Scientist: We start with a 69-residue minibinder against a RimJ/RimL family N-acetyltransferase from Chloroflexota.

The target sequence is MFSHRIGEDTELRFHHERHADELFVLVDRNRAYLRKWFPWLDGTVTADDGRGLIKVLLESFGRGELPLLGIWHLGKLVGTVGFTRVNSSNTAAKIGCWISEDQQGKGLITRACTAMIAYGFNELDNNRIVIRTAVDNLPSRAVPECLGFTYEGTECQSEWHYDHFKDVAAYSMLADEWRNLEQS

The starting design is MTEFQKQALKLEKEFKEVIKENGITDYDDLEDFVMFKGMVKQFYRSPKNQERKLKELKEELEEFKKKYQ

How does it sit?

Colleague: The binder's second helix lies across the target's His16, Leu58 and Phe61, while the following loop and third helix meet the target's acidic Glu123 and Asp125. All structures and binding effects here are computed, with no experimental test.

Scientist: What does V34L do?

Colleague: Predicted affinity is essentially unchanged. On the second helix, leucine keeps valine's contact with target Leu58 and also reaches Glu59, to no evident benefit. Only improvements carry forward, and each mutant builds on the best design so far.

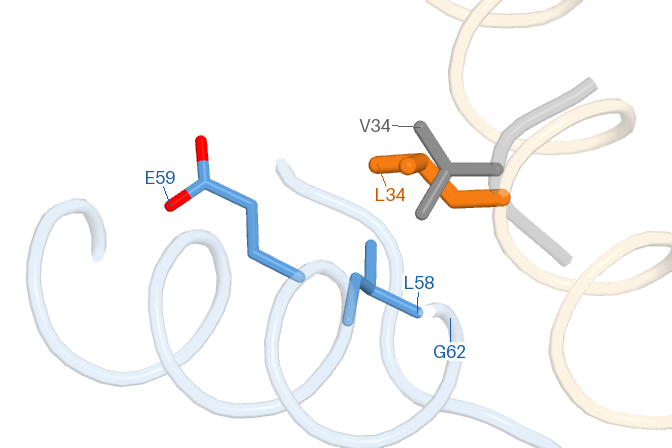
V34L near target Leu58, Glu59 and Gly62, with the old side chain gray, the new one orange and target residues blue. Dashes in these pictures mark polar contacts in a single prediction; the text follows the consensus of the predictions, so the two can differ.

Scientist: And K53R, on the third helix?

Colleague: Predicted affinity increases, so it is kept. Arginine gives up lysine's salt bridge and hydrogen bond to target Glu123. However, binder Gln42 and Ser46 gain hydrogen bonds to the target backbone, which may outweigh the loss.

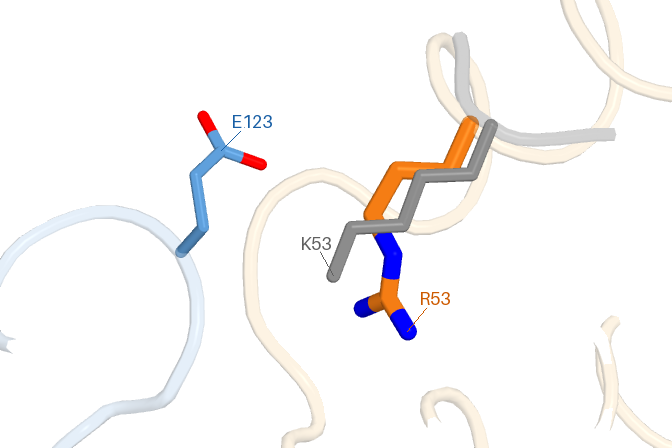
K53R beside target Glu123.

Scientist: What about reversing a charge with E31K?

Colleague: Predicted affinity falls sharply. The glutamate hydrogen-bonds to target His16 and the backbone of Glu17, whereas the mutant cannot be placed reliably. Lysine might seem suited to the acidic Glu17, but it cannot accept hydrogen bonds, which may matter more.

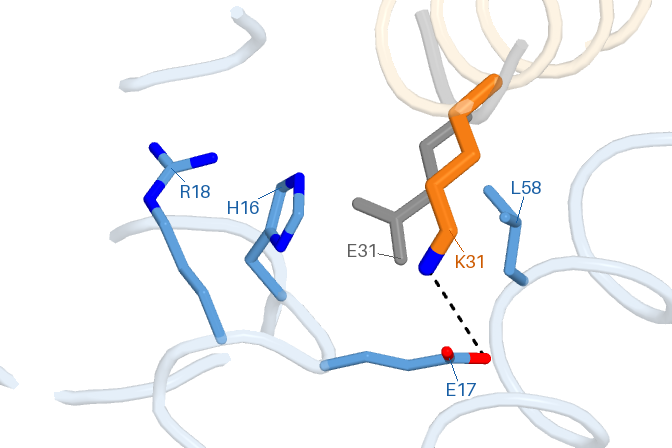
E31K among target His16, Glu17, Arg18 and Leu58.

Scientist: How does D28T fare?

Colleague: It is predicted to bind about as well, so aspartate stays. Threonine loses the salt bridge to target Arg18 and only grazes it, suggesting that this pairing contributes little.

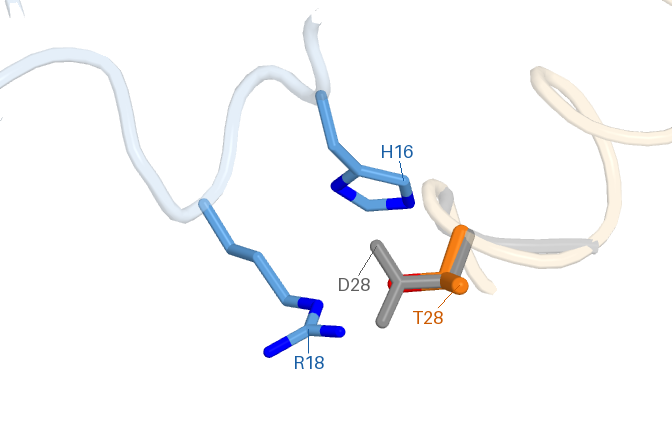
D28T near target His16 and Arg18.

Scientist: What of D32M+M35A+G38S+K41M, all on the second helix?

Colleague: That mutant is predicted to bind far worse, and its placement is uncertain. Alanine would remove much of binder Met35's contact with target Phe14, His16 and Leu58, but any of the four substitutions could contribute.

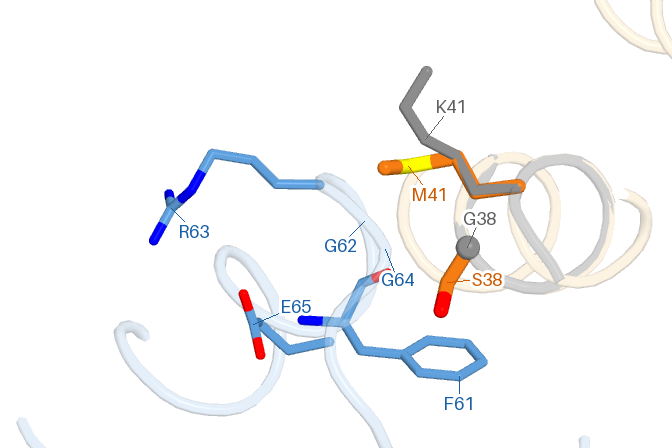
K41M and G38S laid onto the earlier design's pose, near target Phe61, Gly62, Arg63 and Gly64.

Scientist: And V34I+M35K+S46T+R53P?

Colleague: Predicted affinity decreases greatly, leaving no dependable arrangement to inspect. Lysine would bring a charge against target Phe14 and Leu58, and proline could distort the binder's third helix. Their effects cannot be separated from the others.

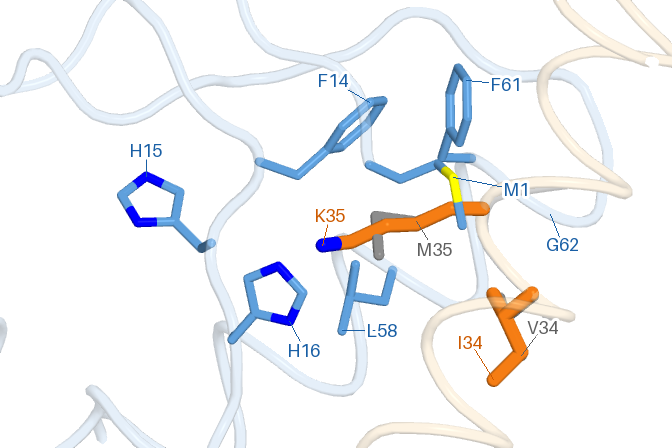
V34I and M35K overlaid on the earlier pose, beside target Phe14, His16 and Leu58.

Scientist: What happens with D28E+M35Q+K37E+G38P?

Colleague: There is a large fall in predicted affinity. The new contacts are unknown, though plausible causes include polar glutamine on a hydrophobic patch and proline inside the main binding helix.

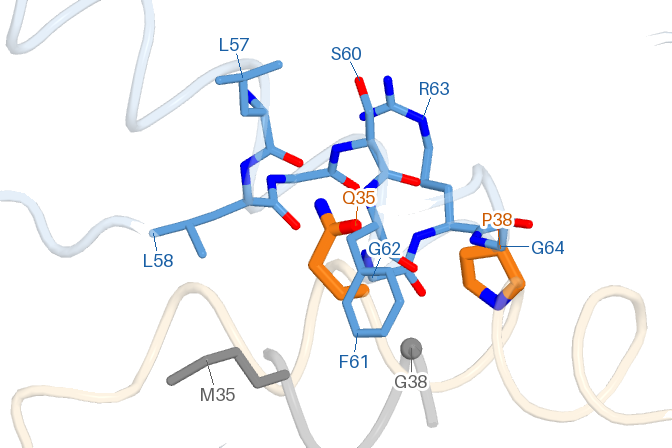
M35Q and G38P superimposed on the earlier pose, near target Leu58, Phe61 and Gly62.

Scientist: How about E31L+G38A+Q42S+R53H?

Colleague: It is predicted to bind much worse, with no trustworthy placement. Leucine cannot make binder Glu31's hydrogen bonds, and serine may be too short to reach target Phe61 as glutamine does. No single substitution can be blamed.

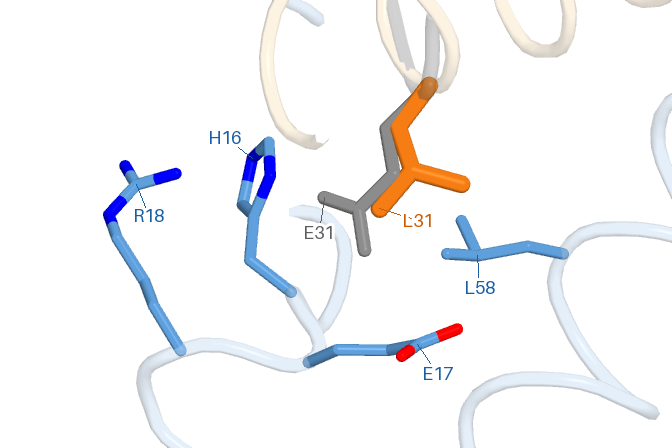
E31L laid onto the earlier pose, among target His16, Glu17 and Leu58.

Scientist: What does R52F do alone?

Colleague: Predicted affinity decreases. Arginine on the third helix forms a salt bridge with target Glu123, while uncharged phenylalanine finds no lasting partner. Losing that pairing is the likely cost.

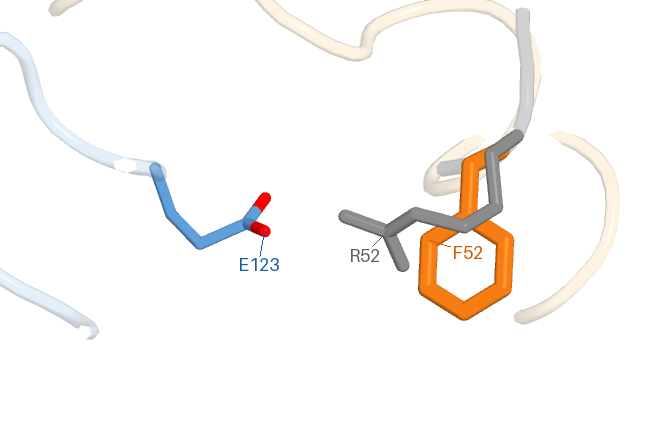
R52F beside target Glu123.

Scientist: And K37H+M39W+Q42M+R52H?

Colleague: Predicted affinity falls steeply, and the binder's position becomes unclear. Tryptophan may crowd the space by target Phe2 and Phe61, and histidine probably loses the Glu123 salt bridge, but neither effect is isolated.

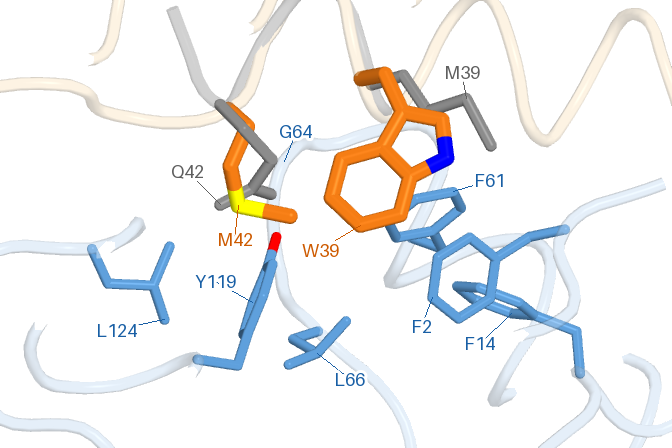
Q42M and M39W near target Phe2, Phe14, Phe61 and Leu124.

Scientist: What about D28S+E31M+M35S+R45E?

Colleague: This mutant is predicted to bind far worse. It has no reliable modeled fit, perhaps because it disturbs several attachments together: binder Glu31's hydrogen bonds, Met35's hydrophobic contacts, and Arg45's bonds to target Gly64 and Ser88.

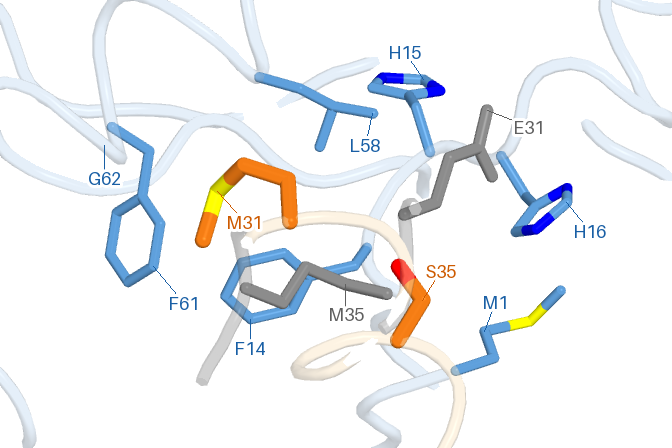
E31M and M35S near target Phe14, His16 and Leu58.

Scientist: How does N49G, in the loop, turn out?

Colleague: Predicted affinity decreases sharply, so the best design so far still carries only K53R. Asparagine hydrogen-bonds to target Glu123 and the backbone of Asn122. Glycine loses both bonds and may loosen the loop, since binder Lys48 also loses its bond to the backbone of target Phe121.

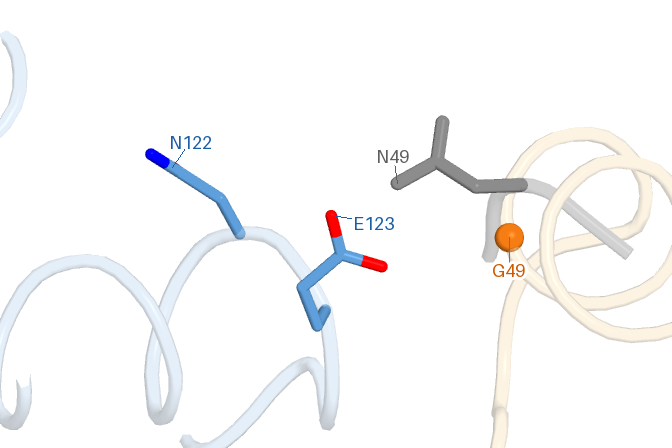
N49G beside target Asn122 and Glu123.

Scientist: And Y27Q, on the second helix?

Colleague: Predicted affinity rises, and it carries forward. Tyrosine has no stable target contact at this stage, and glutamine only brushes target Glu17. Binder Asp32 takes over from Glu31 in bonding to target His16, and binder Met35 reaches target Phe2, so the benefit may be indirect.

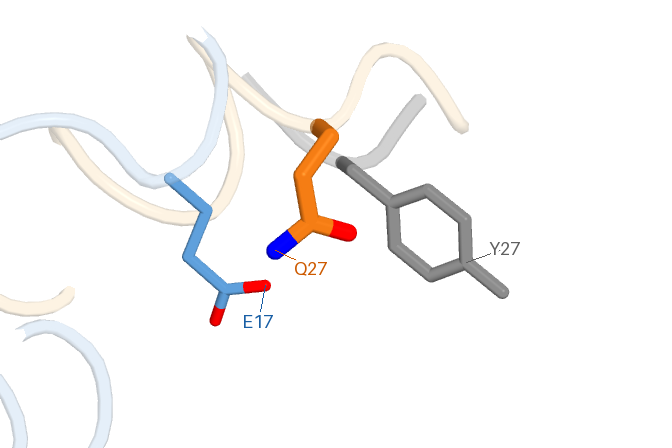
Y27Q beside target Glu17.

Scientist: What does D28E change?

Colleague: Predicted affinity holds steady, and aspartate remains. Both acids touch target His16 and form a salt bridge with Arg18, so the extra length seems to add little.

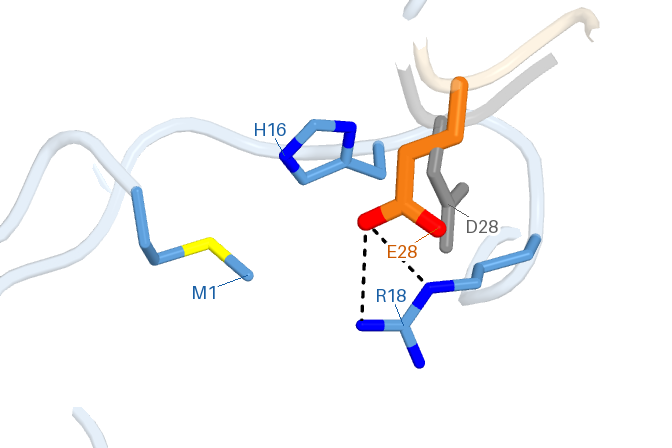
D28E near target Met1, His16 and Arg18.

Scientist: What about M35I?

Colleague: It is predicted to bind better and becomes the best design so far. Isoleucine still rests against target Phe14 and Leu58, trading Phe2 and His16 for Met1. Binder Leu57 also gains contact with target Phe2. A branched, less flexible hydrophobic side chain may seat better here.

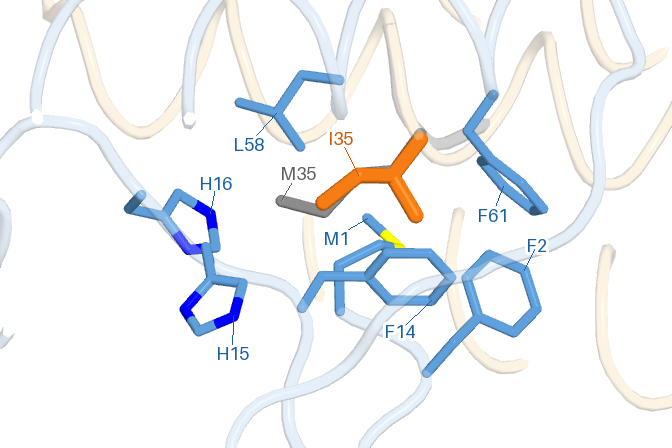
M35I among target Met1, Phe2, Phe14, His16 and Leu58.

Scientist: And M39F, one turn along?

Colleague: Predicted affinity stays about level, so methionine is retained. The ring adds target Met1 and Phe14 to the existing contacts with Phe2 and Phe61. Other binder residues lose touch with that Met1, possibly canceling the gain.

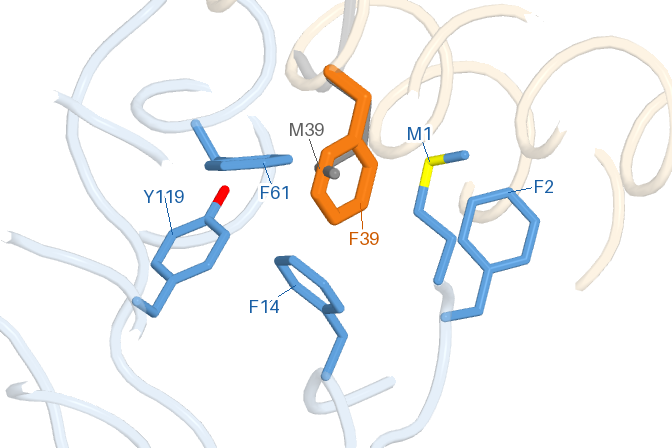
M39F among target Met1, Phe2, Phe14 and Phe61.

Scientist: How does E31D+D32N+V34L+K55Q fare?

Colleague: Predicted affinity increases, and all four are kept. Aspartate preserves the bond to target Glu17's backbone, asparagine preserves the one to His16, and leucine adds contact with Glu59. Binder position 55 makes no persistent contact either way. V34L alone was neutral in the starting design, so the credit belongs to the combination.

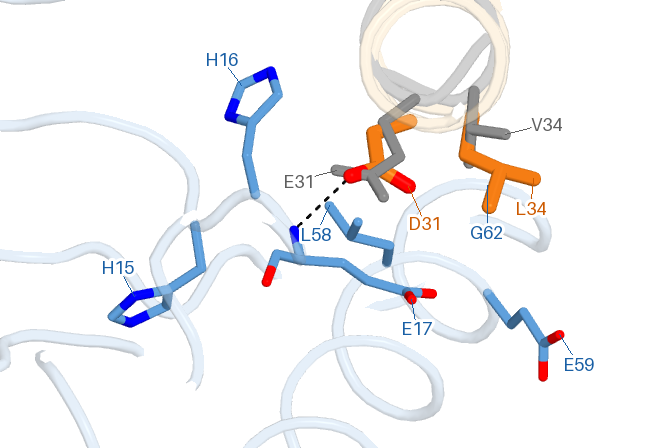
E31D and V34L near target His16, Glu17, Leu58 and Glu59.

Scientist: What does L57H do on the third helix?

Colleague: Predicted affinity falls, so leucine stays. It lies against target Phe2, and the more polar histidine loses that contact, suggesting a preference for a hydrophobic partner. Binder Ser46 also loses its contacts with target Glu123 and Leu124.

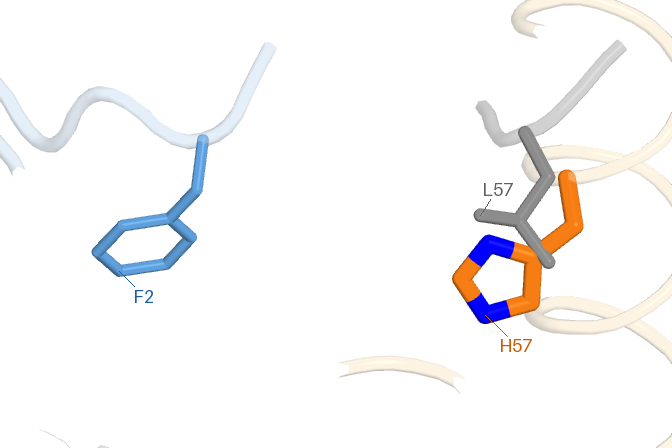
L57H beside target Phe2.

Scientist: Which design is best overall?

Colleague: The one carrying Y27Q+E31D+D32N+V34L+M35I+K53R+K55Q, which is predicted to bind far better than the start.

Its sequence is MTEFQKQALKLEKEFKEVIKENGITDQDDLDNFLIFKGMVKQFYRSPKNQERRLQELKEELEEFKKKYQ

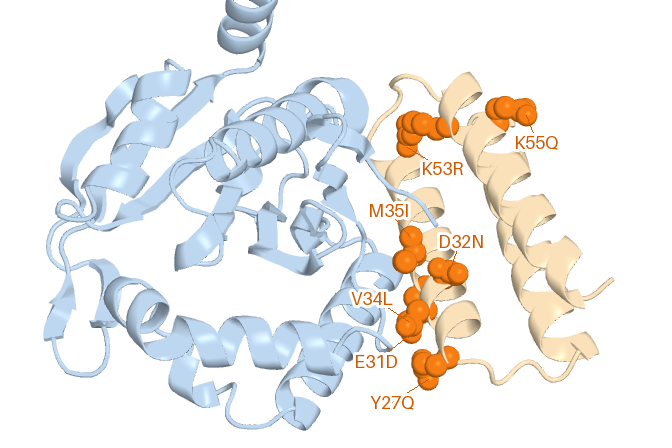
The final complex, with the target pale blue, the binder pale orange and side chains that differ from the start as orange spheres.

Scientist: So what does this target want from a binder?

Colleague: The predictions favor a hydrophobic center with polar anchors on either side. Binder Leu34, Ile35, Met39 and Leu57 cover the target's Phe2, Phe14, Leu58 and Phe61. Isoleucine is preferred to methionine at 35, while extra bulk alone at 34 or 39 brings no clear gain.

On one side, they favor hydrogen-bond acceptors at binder positions 31 and 32, facing target His16 and the Glu17 backbone. On the other, they favor binder Asn49 and Arg52 against target Glu123. Salt bridges are not equally valuable, since those from binder positions 28 and 53 appear dispensable.

They disfavor lysine at 31, glycine at 49, phenylalanine at 52 and histidine at 57. Helix prolines and small or polar residues at 35 also look best avoided, though that evidence comes only from combined substitutions.